Side-chain swaps in a nanobody designed against a cyanobacterial anti-sigma factor antagonist

The target is an anti-sigma factor antagonist from Cyanophyceae, possibly just one domain of the protein, and the binder is a 120-residue nanobody. All structures and binding effects described here are computed, and none is measured.

Target sequence: MELLILTPATQESYGQPPTTITLPMTRLDSTQVTGFKQQYEAQVAGQACHLGIDLSRVEFLDSAGLGALVACHKHVRALGGQMGLIAPRNVILRLLQMTSLDKVLMVYASSEDFANNVGT

Starting nanobody: QVQLQESGGGLVQAGGSLRLSCAASGSIVSIESMDWDRQAPGKQRELVATITSGGSTNYADSVKGRFTISRDNAKNTVYLQMNSLKPEDTAVYYCNAVILLRGGRLELYWGQGTQVTVSS

Backbone model:
């Protein structure tokens, strides 16, 4: 029998839950990247966590937007977490593949899929 | 490993018809969308038609009314019916698909392409 002592083993083994930011804009470009950076830095608050960036509303990324996603990835990784992109539209997925960023920025179909599978 | 296999290309006289097929095989949870792109000699690759898992379709202006995309979910196959073909439709046609994999990952796969040649 596993020890019946009421342990918070299930609570302790959960760690910090993965967190998702849903981007509200249709274009992530140079006019939006500063606000995006402020948002994800505040969300992680210097702590290790897995961070999902929901791109379901985003229709366009330029080089500044791509750079911001890479910067977010590096920030989260430096704190010990993993970043995921959630539900990008096909045009964005093609762009990630064309730039080979799909090898670095892992893509998930939903925030639930991200939360259940990140770090595995 | 997911593989996409095109078939149905060939030589056809102007005004004729061809039906392209794209069959997906491998470890697939679902096909989220499938597209046909084409690349004519000396030109950039262009999106021709798309179909989503829900059956929504979209077409390039140059092929509207002449081309029809459809899918057979039981066979994991997508078709492009090309009617009223013109010499300017001459190109290599590529299928590509956004695939949901086990673990909630989305990935984009391409077929090897099939030649369509329309003679005047």
């Amino acid at each position: 029998m596993e020890l019946l002592i009421l342990t918070p083993a299930t609570q302790e083994s959960y760690g910090q839950p993965p967190t998702t930011i849903t981007l509200p804009m249709t274009r992530l470009d140079s006019t939006q990247v500063t606000g995006f950076k402020q948002q994800y830095e505040a969300q992680v608050a210097g702590q290790a966590c897995h961070l999902g960036i929901d791109l379901s509303r985003v229709e366009f990324l330029d080089s500044a937007g791509l750079g911001a996603l890479v910067a977010c990835h590096k920030h989260v990784r430096a704190l010990g977490g993993q970043m995921g992109l959630i539900a990008p539209r096909n045009v964005i997925l093609r762009l990630l593949q064309m730039t080979s960023l799909d090898k670095v920025l892992m893509v998930y179909a939903s925030s639930e899929d991200f939360a259940n599978n990140v770090g595995t | 490993q997911v593989q996409l296999q095109e078939s149905g290309g060939g030589l056809v006289q102007a005004g004729g018809s061809l039906r392209l097929s794209c069959a997906a095989s491998g470890s697939i949870v679902s096909i989220e969308s499938m597209d046909w792109d084409r690349q004519a000699p000396g030109k950039q690759r262009e999106l021709v038609a798309t179909i989503t898992s829900g059956g929504s379709t979209n077409y390039a202006d140059s092929v509207k009314g002449r081309f029809t995309i459809s899918r057979d979910n039981a066979k994991n196959t997508v078709y492009l019916q090309m009617n009223s073909l013109k010499p300017e439709d001459t190109a290599v046609y590529y299928c590509n698909a956004v695939i949901l994999l086990r673990g909630g990952r989305l990935e984009l796969y391409w077929g090897q392409g099939t030649q369509v040649t329309v003679s005047s």

Residues are numbered sequentially along each chain, with no antibody numbering scheme. In the starting model, the nanobody's CDR3 lies along a target loop, with backbone hydrogen bonds from binder G104 to target A109 and from binder L106 to target V107. The binder's CDR1, part of CDR3 and nearby framework residues meet a helical stretch carrying target N90, L93, R94 and Q97. There, binder D35 and D37 form salt bridges with target R94.

Each candidate is built on the running best, initially the starting design, and compared with it. Swaps always refer to the binder.

What does R105M, in CDR3, do? Result: Predicted affinity decreases, and the starting design remains the running best. Binder R105 lies against target M106 and Y108, whereas the methionine version has no reliable docked position. Methionine keeps a long, flexible chain, so the loss may reflect arginine's flat, charged tip, which can interact well with aromatic rings.

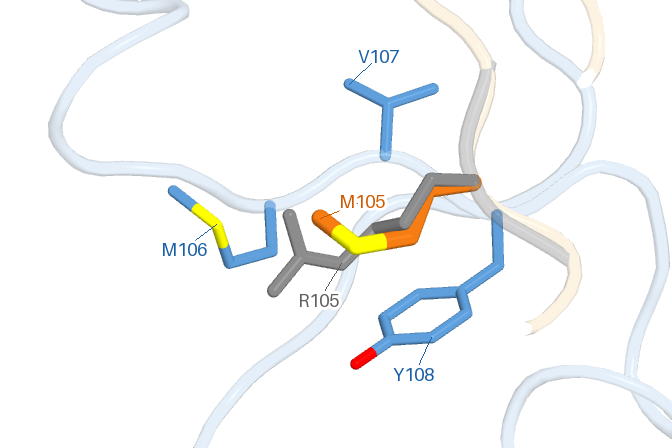
R105M beside target M106, V107 and Y108, with the old side chain gray, the new one orange and target residues blue. The close-ups each come from a single predicted structure, whose polar contacts are dashed; a bond that most other predictions lack is treated as absent in the text.

How does G104Y fare, one position earlier? Result: It is expected to be a much weaker binder and is dropped. Binder G104 makes a backbone hydrogen bond with target A109, and with tyrosine the complex cannot be modelled with confidence. Glycine may allow a close approach or a backbone bend that a bulky residue prevents.

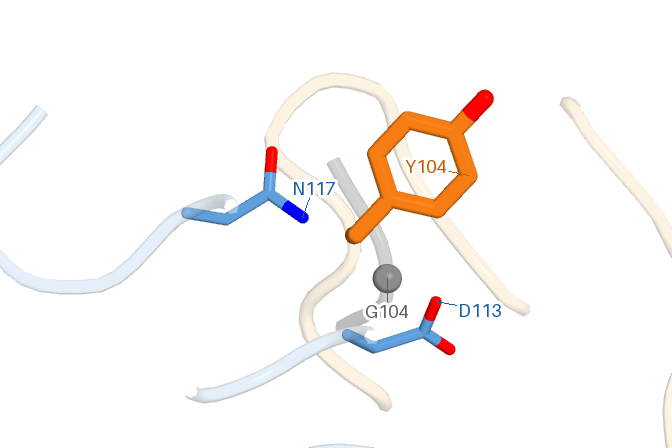
G104Y with target D113 and N117.

What about S33N, in CDR1? Result: Predicted affinity decreases sharply, so serine stays. Binder S33 hydrogen-bonds to target N90. Asparagine can also form hydrogen bonds, yet this candidate's placement is uncertain, which suggests that polarity alone is not enough.

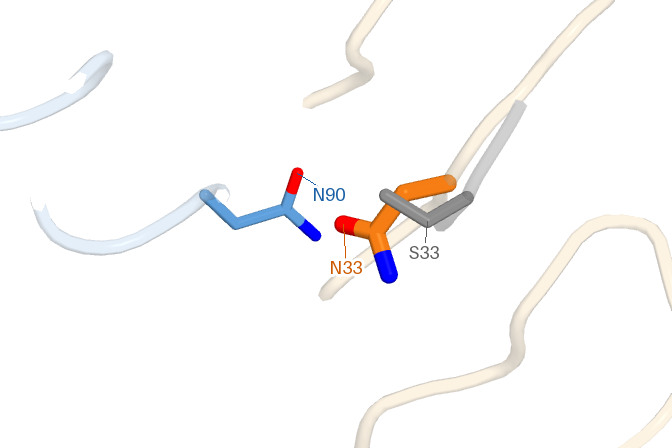
S33N with target N90.

What happens when CDR3 takes V98L + G104A? Result: This is a far poorer predicted binder, and neither swap is kept. Binder V98 rests on target L93 and binder G104 pairs with the backbone of target A109, but the candidate yields no dependable complex. Both swaps add bulk, and their effects cannot be separated.

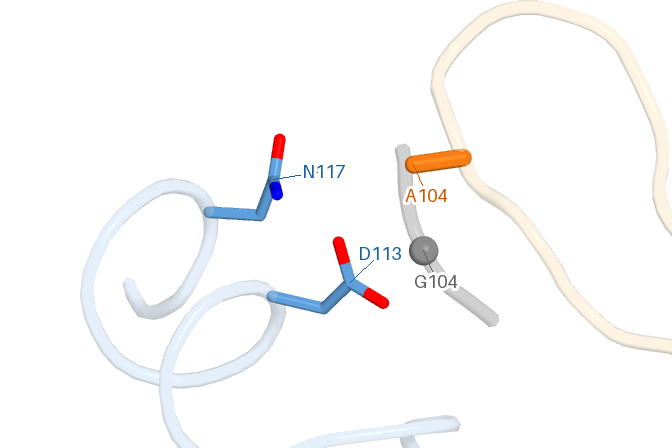
G104A, laid onto the earlier design's pose, with target D113 and N117.

How does S33I compare? Result: It is expected to be a much weaker binder and is set aside. Isoleucine cannot reproduce the serine hydroxyl's hydrogen bond to target N90, and no clear binding arrangement emerges. Since polar asparagine also does badly, the common problem may be size.

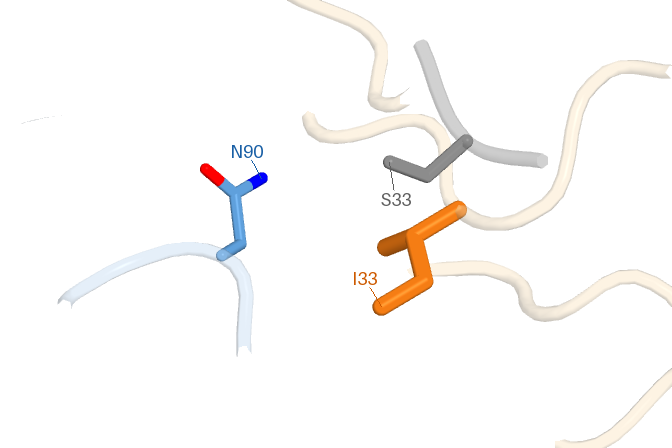
S33I with target N90.

What comes of D35Y, also in CDR1? Result: Predicted affinity decreases steeply, leaving the starting design in place. Tyrosine removes the charge behind the salt bridge from binder D35 to target R94 and introduces a long aromatic side chain. With no trustworthy model of the complex, this candidate cannot tell us which change matters.

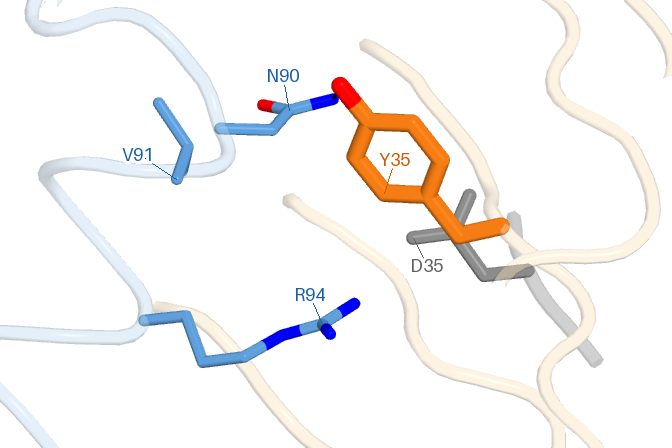
D35Y with target N90, V91 and R94.

What do the CDR3 swaps L100V + G103L bring? Result: The candidate is a better predicted binder and becomes the running best. Binder L100 only grazes target A109, while the shorter valine sits against it. Binder L103 keeps glycine's backbone hydrogen bond to target N117 and adds side-chain contact with that residue.

Elsewhere, binder V98 gains contact with target N90, and binder L106 with target L93. The hydrogen bonds from binder S33 to target N90 and from binder N96 to target R94 disappear, as does the packing of binder L108 on target Q97. A closer CDR3 fit plausibly outweighs these losses, though neither swap can be credited alone.

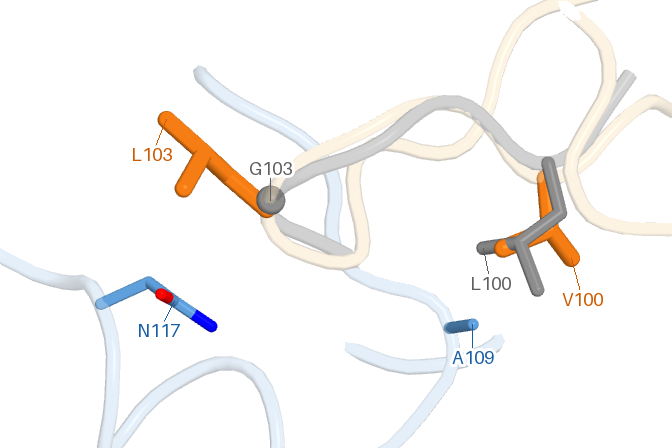
G103L and L100V with target A109 and N117.

What follows from D35M + N96A, in CDR1 and CDR3? Result: Predicted affinity decreases greatly, and both swaps are discarded. In the running best, binder D35 and N96 both hydrogen-bond to target N90, and the aspartate also pairs with target R94. The candidate docks differently, with binder M35 against target T99 and binder A96 lacking a consistent partner. Removing both polar groups may cost the nanobody its hold on this part of the helix.

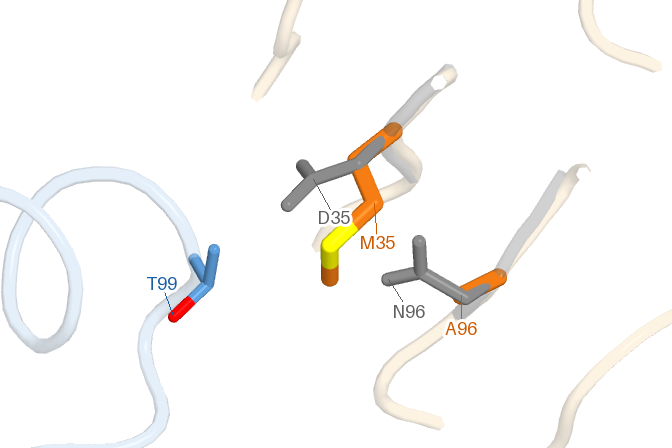
D35M and N96A with target T99, the old binder laid onto the new pose.

How does S33N + R105S turn out, spanning CDR1 and CDR3? Result: It is a much poorer predicted binder, and the running best is unchanged. Binder S33 now only brushes target N90, while binder R105 lies on target Y108. The candidate cannot be placed reliably. Serine is probably too short to replace arginine's contact, but S33N is already unfavorable alone in the starting design, so either swap could be responsible.

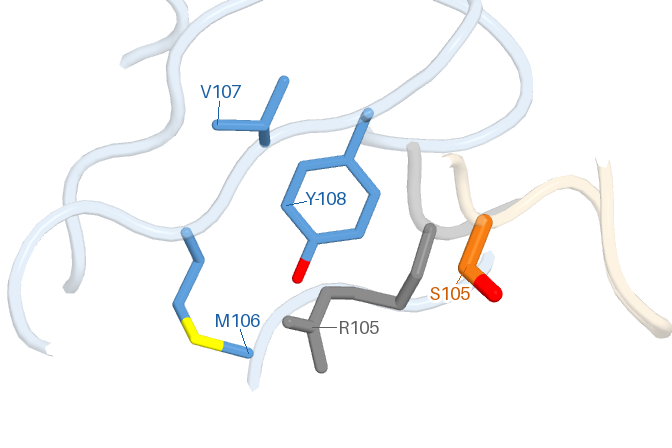
R105S, laid onto the earlier design's pose, with target M106, V107 and Y108.

What is the effect of G104P in CDR3? Result: Predicted affinity decreases sharply, so glycine is retained. The backbone hydrogen bond from binder G104 to target A109 gives way to an ill-defined complex. Proline restricts the backbone and has no amide hydrogen to donate. Taken with the tyrosine result, this suggests a need for glycine's small size or its freedom to bend.

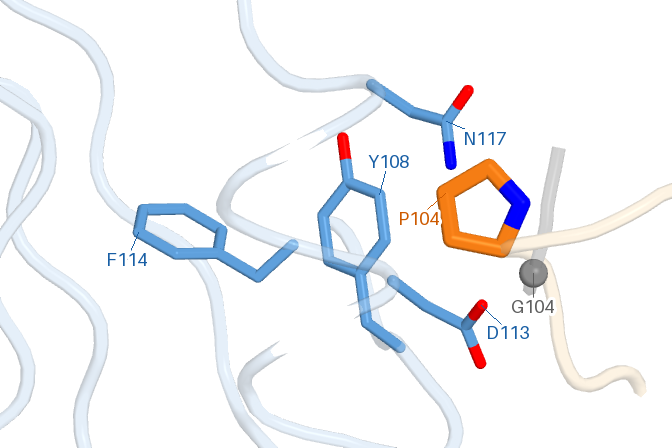
G104P, laid onto the earlier design's pose, with target Y108, D113, F114 and N117.

And L108E, further along CDR3? Result: This candidate is expected to be a far weaker binder and is not kept. Binder L108 nestles against target L93 and R94, and its backbone hydrogen-bonds to target Q97. Glutamate might seem a natural partner for the arginine, but no convincing complex forms in the model. The site probably needs nonpolar cover, and burying a charge beside target L93 would be costly.

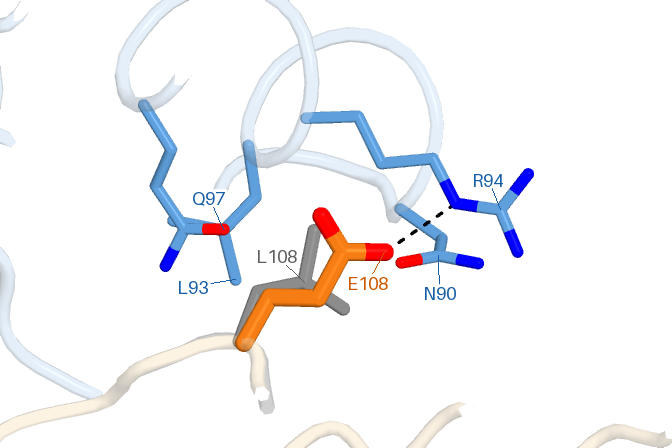
L108E with target N90, L93, R94 and Q97.

Where does G104K + L106V, both in CDR3, lead? Result: Predicted affinity decreases by a wide margin, and the pair is dropped. Both original residues make backbone hydrogen bonds with the target loop, and binder L106 also packs against target L93, V107, Y108 and A109. The candidate's docking is unresolved. Lysine may crowd the glycine's site, valine may fall short of the leucine's partners, or both.

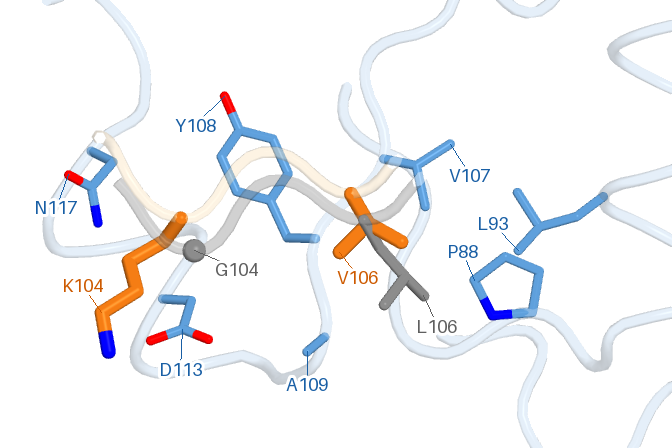
L106V and G104K with target P88, L93, V107, Y108, A109, D113 and N117.

What does D35H do in CDR1? Result: Predicted affinity increases greatly, making this the running best, with L100V + G103L carried along. Binder D35 has a hydrogen bond to target N90 and a salt bridge with target R94. Histidine gives up both and packs against target N90, while binder N96 regains its hydrogen bond to target R94.

The salt bridge from this position is therefore dispensable in the model. A compact, polar ring may fit against the helix where the longer tyrosine does not, although the contacts only partly explain so large a gain.

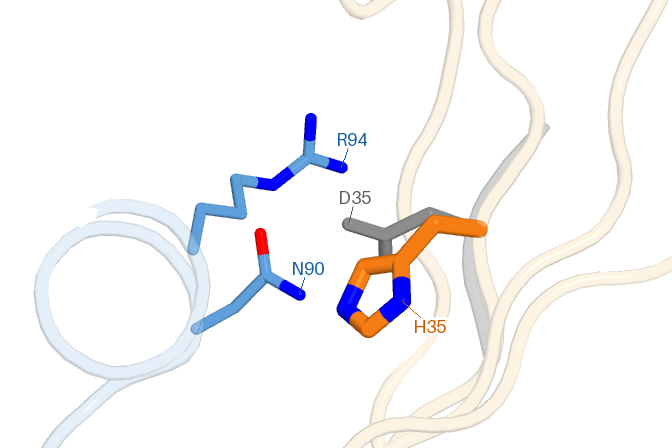
D35H with target N90 and R94.

How does L106N, in CDR3, fare? Result: It is a much poorer predicted binder, so leucine stays. Binder L106 now contacts target P88, L93, V107, Y108 and A109, while the asparagine version has no well-supported placement. The two side chains are similar in size and branching, so the likely problem is a polar amide in a largely hydrophobic pocket.

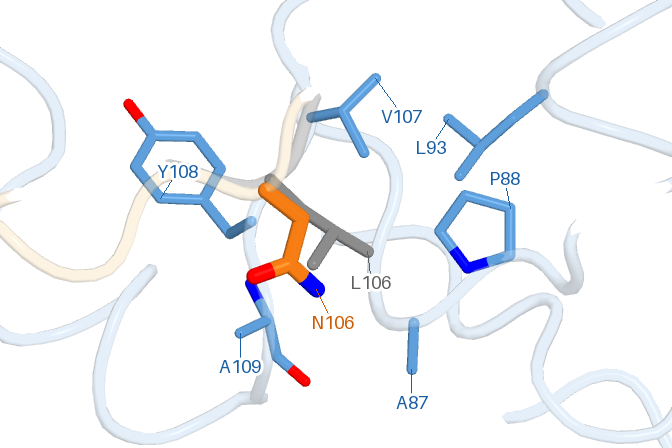
L106N, laid onto the earlier design's pose, with target A87, P88, L93, V107, Y108 and A109.

What about L106I + L108F, two hydrophobic swaps in CDR3? Result: Predicted affinity decreases steeply, and neither is adopted. The nanobody shifts to a different pose. Binder I106 leaves the leucine's pocket for target K103 and V104. Binder F108 leaves target L93, R94 and Q97 to lie against target V70 and L101, with a backbone hydrogen bond to target K74. Shape appears to matter as well as hydrophobicity at one or both positions.

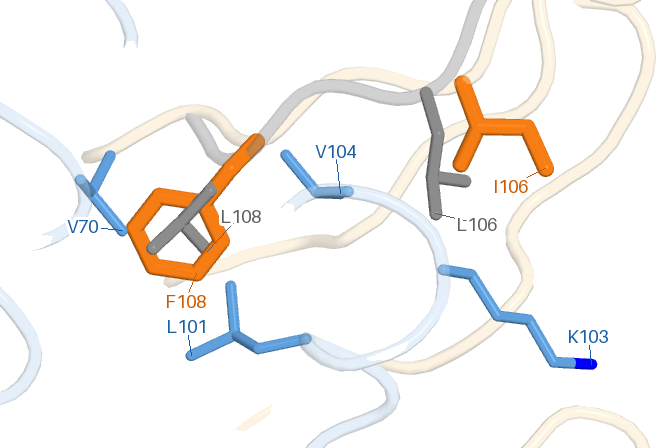
L106I and L108F with target V70, L101, K103 and V104, the old binder laid onto the new pose.

What happens with R105W + L108R in CDR3? Result: The candidate is expected to be a much weaker binder, and the running best stands. Binder R105 rests on target M106 and Y108, and binder L108 on the target helix, but the new pair leaves the docking in doubt. Tryptophan may be too bulky, and the new arginine would put positive charge beside target R94. Neither effect is isolated.

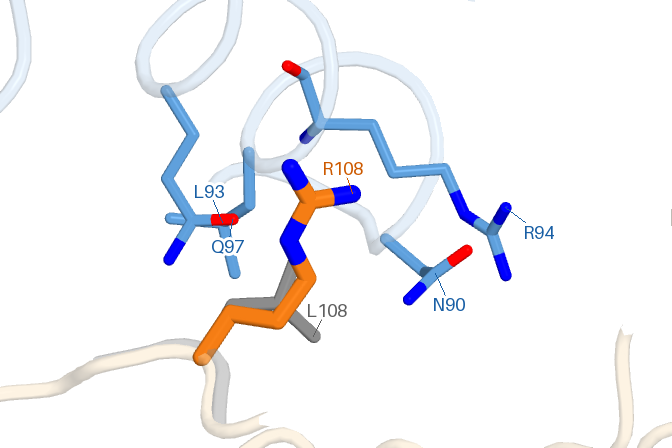
L108R, laid onto the earlier design's pose, with target N90, L93, R94 and Q97.

How does H35W + L106V, in CDR1 and CDR3, compare? Result: This is a far poorer predicted binder and is set aside. The modelled pose changes, so that binder W35 meets target T99 and L101 instead of N90, and binder V106 lies against target K103 and V104, outside the leucine's pocket. An oversized ring, an undersized pocket residue or the two together could account for the move.

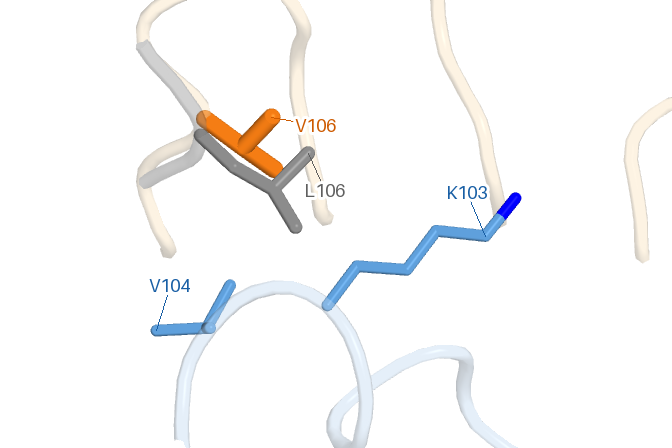
L106V with target K103 and V104, the old binder laid onto the new pose.

What comes of L103V + L106F in CDR3? Result: Predicted affinity decreases greatly, and both leucines remain. Binder L103 lies against target N117 and binder L106 fills its pocket, whereas the candidate has no credible placement. Valine shortens one side chain as phenylalanine enlarges the other, and either could spoil the fit.

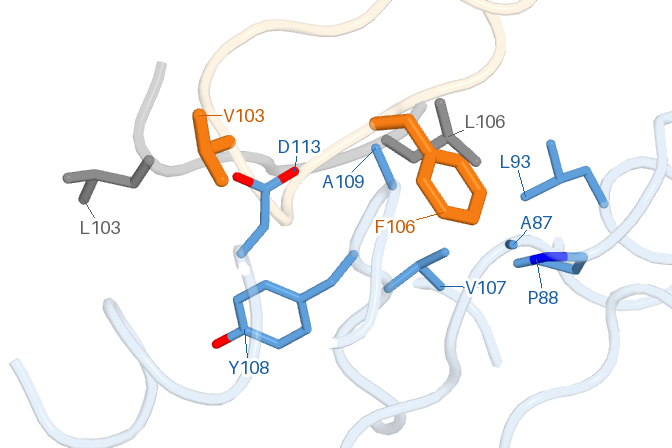
L106F and L103V, laid onto the earlier design's pose, with target A87, P88, L93, V107, Y108, A109 and D113.

What do the neighboring CDR3 swaps R105V + L106I do? Result: This candidate is expected to be a far weaker binder and is dropped. The original residues cover the target loop from M106 to A109, and the replacements give no dependable model. Both branch right next to the backbone, which may limit their reach or disturb the backbone pairing with target V107. Their separate contributions are unknown.

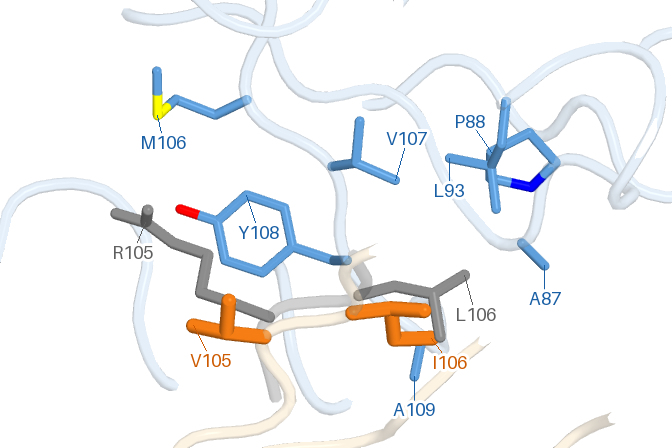
L106I and R105V, laid onto the earlier design's pose, with target A87, P88, L93, M106, V107, Y108 and A109.

The overall best design carries D35H + L100V + G103L. It is expected to be a much stronger binder than the starting design, and its interface is modelled with confidence.

Final nanobody: QVQLQESGGGLVQAGGSLRLSCAASGSIVSIESMHWDRQAPGKQRELVATITSGGSTNYADSVKGRFTISRDNAKNTVYLQMNSLKPEDTAVYYCNAVIVLRLGRLELYWGQGTQVTVSS

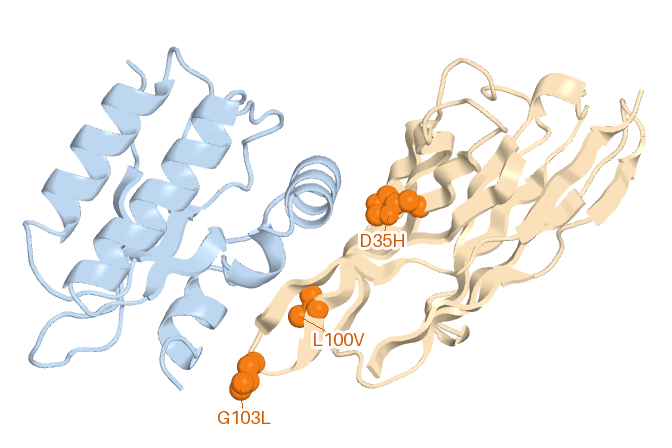
The final complex, with the target pale blue, the binder pale orange and the side chains that differ from the start as orange spheres.

So what does this target want from a binder? Along the target loop, the predictions favor a CDR3 that pairs backbone to backbone with target V107 and A109. That means glycine at binder position 104, arginine at 105 lying over target M106 and Y108, and leucine at 106 in the pocket around target P88, L93 and V107. Binder V100 and L103, favored as a pair, extend the contact over target A109 and N117.

At the target helix, the predictions favor a compact histidine at binder position 35 against target N90, a small serine at 33, and leucine at 108 over target L93, R94 and Q97. In the final model, binder V98 adds nonpolar packing, D37 and N96 provide polar partners for target R94, and framework W110 lies against target R94 and hydrogen-bonds to target Q97. None of these supporting residues is tested alone.

The predictions argue against replacing binder G104 or R105, enlarging S33, putting a side chain as large as tyrosine at 35, or making L106 or L108 polar or charged. Even hydrophobic replacements for those leucines fare badly, although they appear only in combined swaps.